Biochemist: Which surface of the cobalamin biosynthesis protein CbiG from Methanopyri does this 63-residue minibinder cover?

The target sequence is: MYALGVGMRRRVRRQDLVTAVRWGLEEAGELGEIITITRKRDQPSGKALVEIGRRFGIPVRFVEKLADHTPSDSRARDLLGAPGSVCEGVLITHGYEIVRPKRTFGNTVTAALGWKRSRK

The starting binder is: SVADARAFEELVAATRERLGAARDEEAIDALIREVERRAPRLPGYAEEIREILEVLRYSEYFV

Folding the sequences together gives this model.
């Protein structure tokens, strides 16, 4: 199952979200879920993401736990003591392998593509 | 240069402290402006400063 991990600035542009979701669909063919952090749920950004997810027929999941290190880590992140990227961290913490690393969309959205084996 | 390396280390330490204390995007934007203001004084660290600015500009975390 493929999932799109999403990071957003507070002043997200809806076009940047649409572009990110379309990118995920082009790369994966389908998305089982969009994942971002719970802090965004009550912000305009999180509400916009839910609306866009509904438009594309993709559920949005809000999560609290993030990985501390992600594939997009860099010397600059280490020097600053910055946490790993939200879009990758939400995927790794929830059992996804990163198949497309963090990418920026405009100035307000980051996204990464994860895959995990569907259990049954 | 040793002086430039020390100035860069001081920039990093100050940036790290302010990032850890930031509570909103306005604090991050102010930090970005300060790093941008100091960048021309450290041309030997332009690539490192560009990477730092990328982390700050696309940070999704505020604590």
């Amino acid at each position: 199952m493929y999932a799109l991990g999403v990071g957003m600035r507070r002043r997200v542009r809806r076009q940047d979200l649409v572009t990110a979701v379309r990118w995920g669909l082009e790369e994966a063919g389908e998305l089982g879920e969009i994942i971002t952090i719970t802090r965004k749920r009550d912000q305009p950004s999180g509400k916009a993401l839910v609306e866009i997810g509904r438009r594309f027929g993709i559920p949005v999941r809000f999560v609290e736990k993030l990985a501390d290190h992600t594939p997009s880590d860099s010397r600059a992140r280490d020097l600053l003591g910055a946490p790993g990227s939200v879009c990758e961290g939400v995927l790794i913490t929830h059992g996804y392998e990163i198949v497309r690393p963090k990418r920026t969309f405009g100035n307000t959205v980051t996204a990464a593509l994860g895959w995990k084996r569907s259990r049954k | 240069s040793v002086a430039d390396a020390r100035a860069f280390e001081e920039l990093v330490a100050a940036t790290r402290e302010r990032l850890g204390a930031a509570r909103d995007e306005e604090a991050i934007d102010a930090l970005i402006r300060e790093v941008e203001r100091r960048a021309p004084r450290l041309p030997g660290y332009a690539e490192e400063i560009r990477e730092i600015l990328e982390v700050l500009r696309y940070s999704e975390y505020f604590v």

Structural biologist: Binder helices 1 and 3 cover a hydrophobic patch around the target's Leu79 and Leu80. Helix 3 also reaches neighbouring strands, while helix 2 faces a basic loop bearing the target's Arg9 and Arg10. All structures and binding effects here are computed and would need experiments to confirm them.

Biochemist: R57D would impair recognition of the target. True?

Structural biologist: True, predicted recognition is impaired. Binder Arg57, in helix 3, makes a backbone hydrogen bond to target Arg9. With aspartate there is no reliable binding arrangement, so the cause is unclear. The starting design remains our baseline.

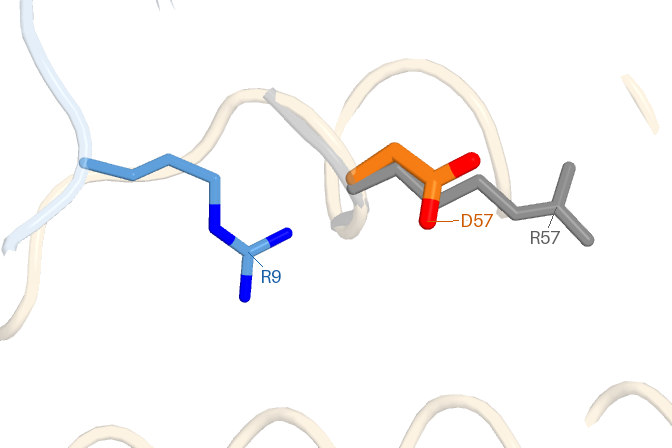
R57D beside target Arg9, overlaid on the baseline pose, with the old side chain gray, the new one orange and target residues blue. Only one of the repeated predictions is pictured each time, with dashes for its possible hydrogen bonds; the discussion ignores those that don't recur across predictions.

Biochemist: Does E25K compromise recognition?

Structural biologist: Yes, predicted recognition suffers. In helix 2, binder Glu25 forms salt bridges with target Arg9 and Arg11 and hydrogen-bonds to the Arg10 backbone. The lysine design cannot be placed confidently, plausibly because those arginines repel another positive charge.

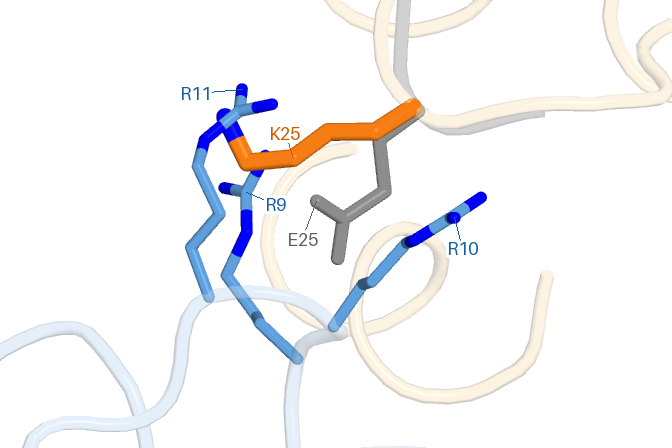
E25K overlaid on the baseline pose, with target Arg9, Arg10 and Arg11.

Biochemist: Does E25Q+E60R make it bind better?

Structural biologist: No, it is predicted to bind worse, and its placement is uncertain. Binder Glu25 loses its charge, while arginine replaces helix 3's Glu60, which contacts target Gly7, Met8 and Val86 and hydrogen-bonds to Thr110. Either substitution could be responsible.

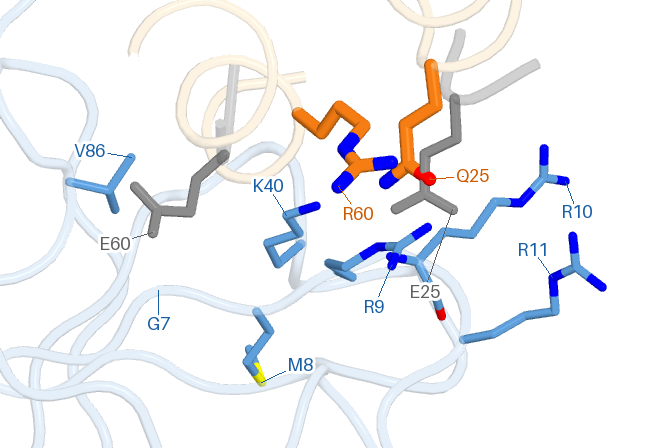
E25Q+E60R with target Gly7, Met8, Arg9, Arg10, Arg11, Lys40 and Val86.

Biochemist: E60I would impair recognition. True?

Structural biologist: Not true; predicted recognition improves greatly, making this the baseline. The binder shifts, and its Ile60 rests against target Arg9. Binder Tyr61 gains contacts with target Met8 and Arg9, and binder Tyr58 with target Lys102, although binder Asp29 loses its salt bridges. The benefit may come more from this repositioning than from isoleucine itself.

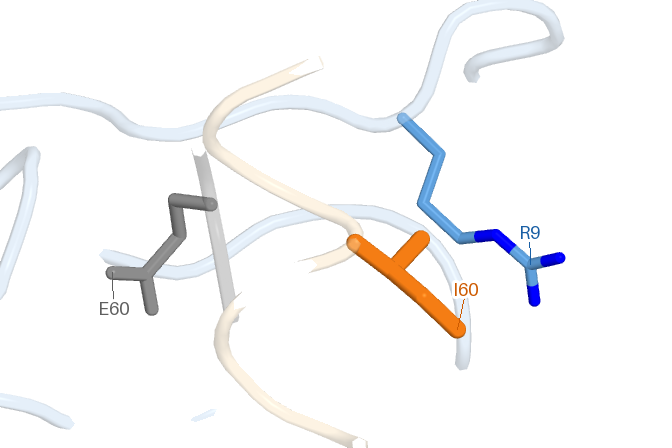
E60I beside target Arg9, with the old binder overlaid on the new pose.

Biochemist: Does Y58E+F62L compromise recognition?

Structural biologist: No, modelled recognition is essentially unaffected, and the baseline stays. In helix 3, replacing Tyr58 trades a hydrogen bond to target Thr104 for a salt bridge with Lys102 and a hydrogen bond to the Val86 backbone. Binder Leu62 keeps phenylalanine's contacts with target Pro83 and Val86 but misses Leu66. Gains and losses may cancel.

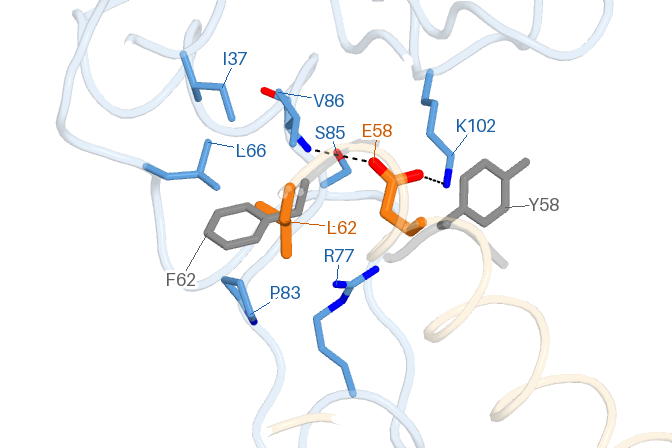
Y58E+F62L with target Leu66, Pro83, Ser85, Val86 and Lys102.

Biochemist: Does R16K make it bind better?

Structural biologist: No, predicted binding stays about the same. Binder Arg16, in helix 1, hydrogen-bonds to the target backbone at Asp78 and Leu79 and lies against Leu80. Lysine keeps only the Leu80 contact, suggesting those hydrogen bonds add little. The baseline keeps arginine.

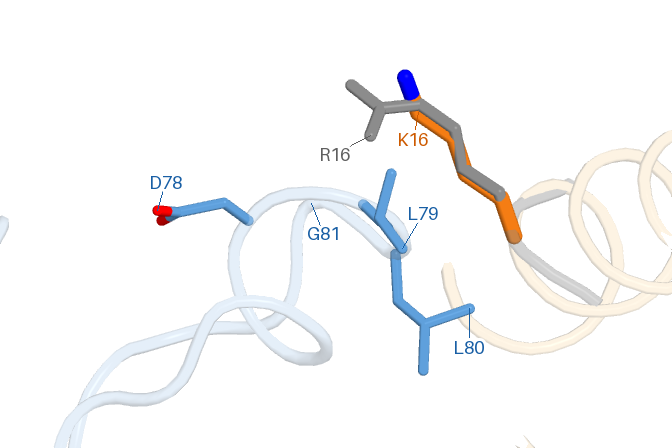
R16K with target Asp78, Leu79, Leu80 and Gly81.

Biochemist: Y58E alone would impair recognition. True?

Structural biologist: Not true; predicted recognition holds roughly steady, so the baseline is unchanged. Binder Glu58 pairs with target Lys102 but gives up tyrosine's contacts with target Thr104 and Thr110, apparently an even exchange.

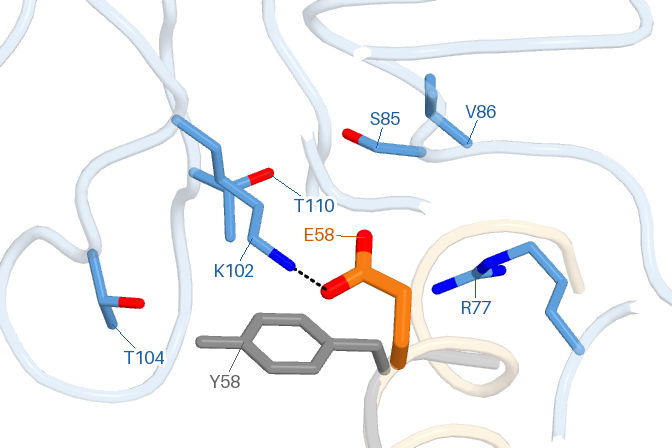
Y58E with target Lys102, Thr104 and Thr110.

Biochemist: Does Y58D+F62R compromise recognition?

Structural biologist: No, predicted recognition improves, and both substitutions join the baseline. Binder Asp58 forms a salt bridge with target Lys102 and touches Ser85. Binder Arg62 retains packing against target Leu66, Pro83 and Val86 and adds a hydrogen bond to the Gly84 backbone. Arginine's long stem and polar tip may suit that mixed surface, but neither substitution can be credited alone. The backbone of binder Arg23 also gains a hydrogen bond to target Arg39.

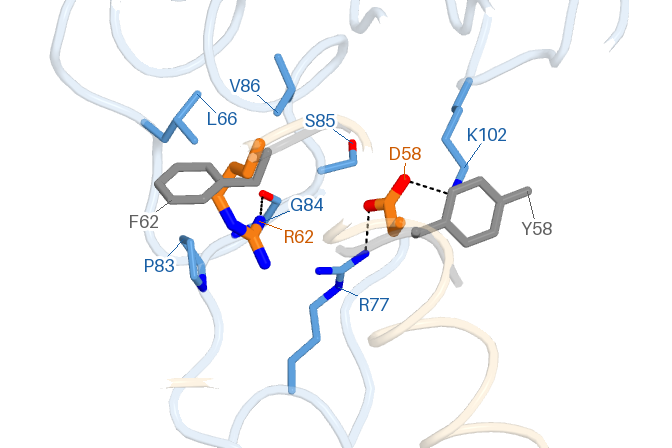
Y58D+F62R with target Leu66, Pro83, Gly84, Ser85, Val86 and Lys102.

Biochemist: Does R62Y make it bind better?

Structural biologist: No, it is expected to bind worse. Binder Tyr62 preserves arginine's packing and the bond to target Gly84, so local contacts do not explain the decline. The cost may lie elsewhere: binder Arg23 loses its bond to target Arg39, and binder Tyr61 loses contact with target Val109.

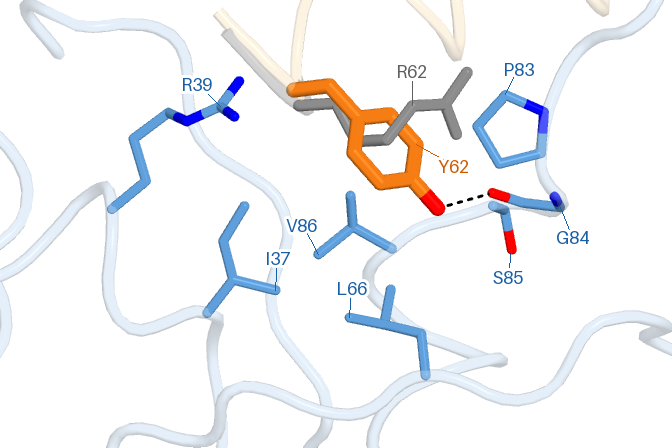
R62Y with target Arg39, Leu66, Pro83, Gly84 and Val86.

Biochemist: L56E+R62V would impair recognition. True?

Structural biologist: True, predicted recognition is severely impaired, with no dependable pose. Binder Leu56, in helix 3, only grazes target Leu80, but glutamate would bring charge near that hydrophobic patch. Valine at binder position 62 lacks arginine's reach and its hydrogen-bonding tip. Their effects cannot be separated.

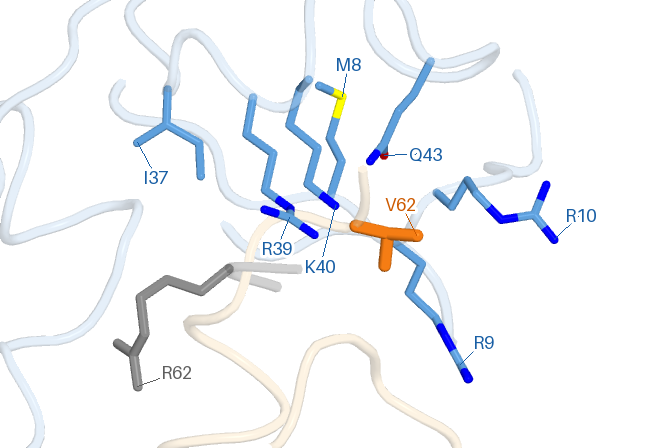
R62V overlaid on the baseline pose, with target Met8, Arg9, Arg10, Ile37, Arg39, Lys40 and Gln43.

Biochemist: Does V55G compromise recognition?

Structural biologist: Yes, modelled recognition is compromised. Binder Val55 nestles against target Ala76, Arg77 and Leu80, whereas glycine hardly reaches Arg77. Lost hydrophobic packing is the likely cause, and glycine may also loosen helix 3.

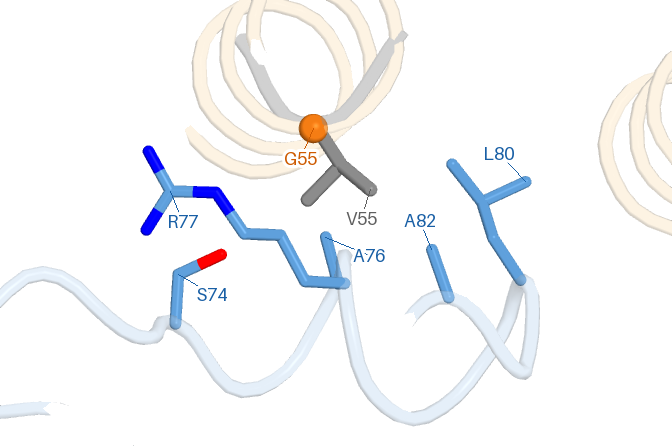
V55G with target Ser74, Ala76, Arg77, Leu80 and Ala82.

Biochemist: Does R16Y make it bind better?

Structural biologist: No, predicted binding weakens. In this baseline, binder Arg16 simply leans on target Leu80, and tyrosine does too, so the contacts offer no explanation. Since lysine is tolerated, a flexible, positive side chain may fit better than a ring.

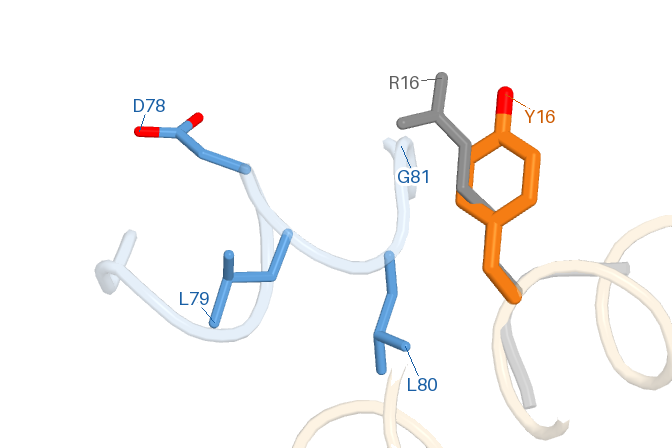
R16Y with target Asp78, Leu79, Leu80 and Gly81.

Biochemist: I60E would impair recognition. True?

Structural biologist: Not true; predicted recognition improves, and this becomes the baseline. Binder Glu60 keeps isoleucine's packing against target Arg9 and adds a salt bridge to it. In the starting design, the same glutamate lies against target Gly7, Met8 and Val86. Its value seems to depend on the pose, which now offers it a positive partner.

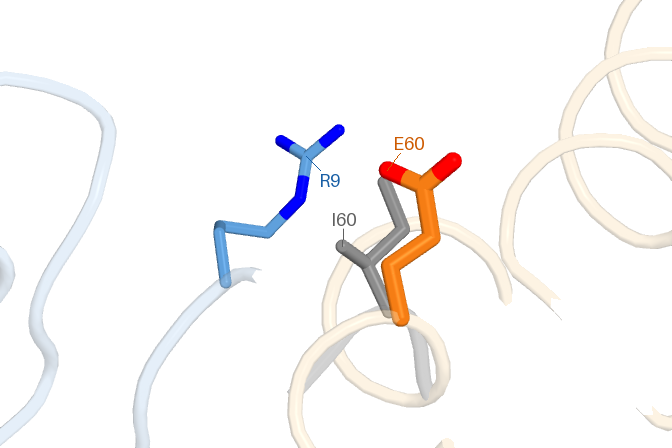
I60E beside target Arg9.

Biochemist: Does R62Y compromise recognition on this baseline?

Structural biologist: Yes, predicted recognition falls again. Binder Arg62 here touches target Pro83 and Val86. Tyrosine keeps both and adds contact with target Leu66 and hydrogen bonds involving Arg39 and Gly84. Those additions leave the decline unexplained, and show that extra contacts need not make a better design.

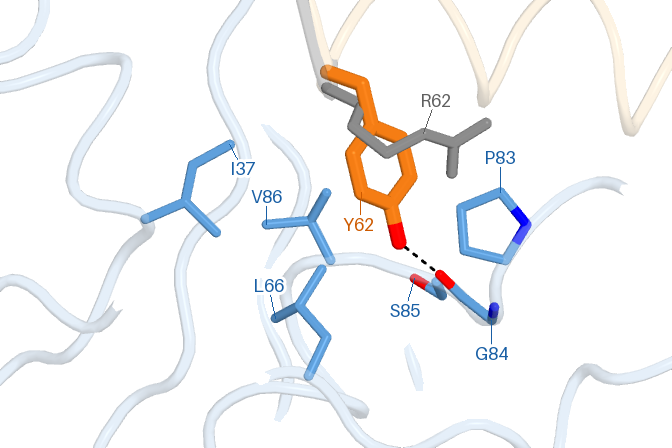
R62Y with target Ile37, Leu66, Pro83, Gly84, Ser85 and Val86.

Biochemist: Does Y61Q make it bind better?

Structural biologist: No, computed binding is worse. In helix 3, binder Tyr61 spans target Gly7 to Arg9 and Thr108 to Thr110. Glutamine hydrogen-bonds to target Thr110 but loses Arg9, Thr108 and Val109. New salt bridges elsewhere apparently cannot make up for the ring's broad packing.

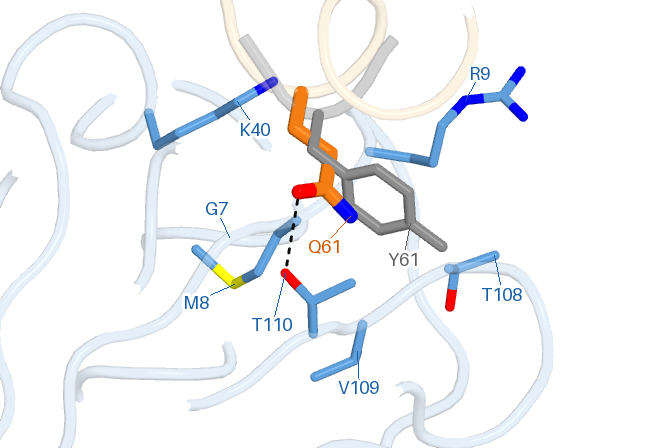
Y61Q with target Gly7, Met8, Arg9, Thr108, Val109 and Thr110.

Biochemist: L19W would impair recognition. True?

Structural biologist: True, predicted recognition drops sharply. Binder Leu19, in helix 1, sits against target Leu80, while tryptophan meets Ala82 and Pro83 instead. Binder Ile52 also loses target Leu80, suggesting that the bulky ring disrupts the fit around that leucine.

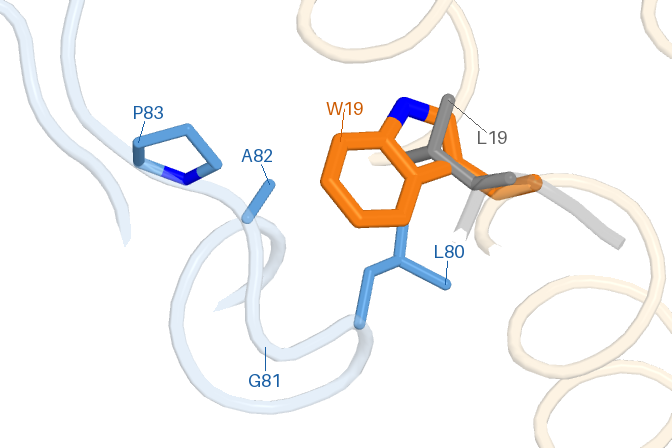
L19W with target Leu80, Gly81, Ala82 and Pro83.

Biochemist: Which design comes out best overall?

Structural biologist: The baseline reached with I60E, which is predicted to bind far better than the start. With position 60 back to glutamate, it differs from the start only by Y58D+F62R.

Its sequence is: SVADARAFEELVAATRERLGAARDEEAIDALIREVERRAPRLPGYAEEIREILEVLRDSEYRV

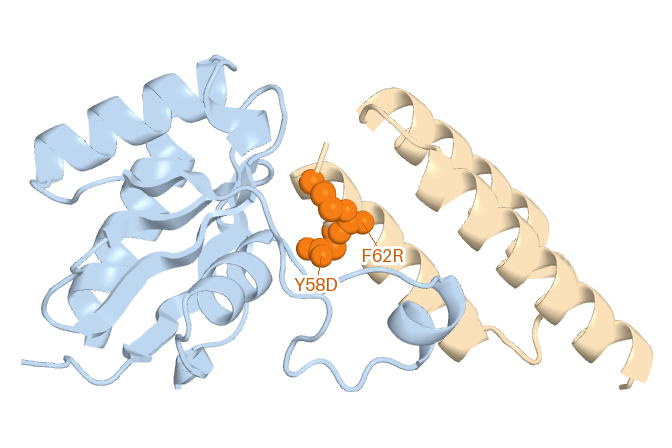
The whole final complex, with the target pale blue, the binder pale orange and the Y58D+F62R side chains as orange spheres.

Biochemist: So what does this target want from a binder?

Structural biologist: The predictions favor compact hydrophobic side chains around target Leu80, particularly binder Leu19 and Val55, with arginine or lysine at binder position 16. They favor binder Glu25 and, in the shifted pose, Glu60 facing target Arg9, and the ring of binder Tyr61 across the target's strands. Binder Asp58 and Arg62 are favored together, the acid pairing with target Arg77 and Lys102 and the arginine lying on Pro83 and Val86.

On the binder, they argue against reversing the charge at 25 or 57, tryptophan at 19, glycine at 55, glutamine at 61, tyrosine at 16 or 62, and the combinations E25Q+E60R and L56E+R62V.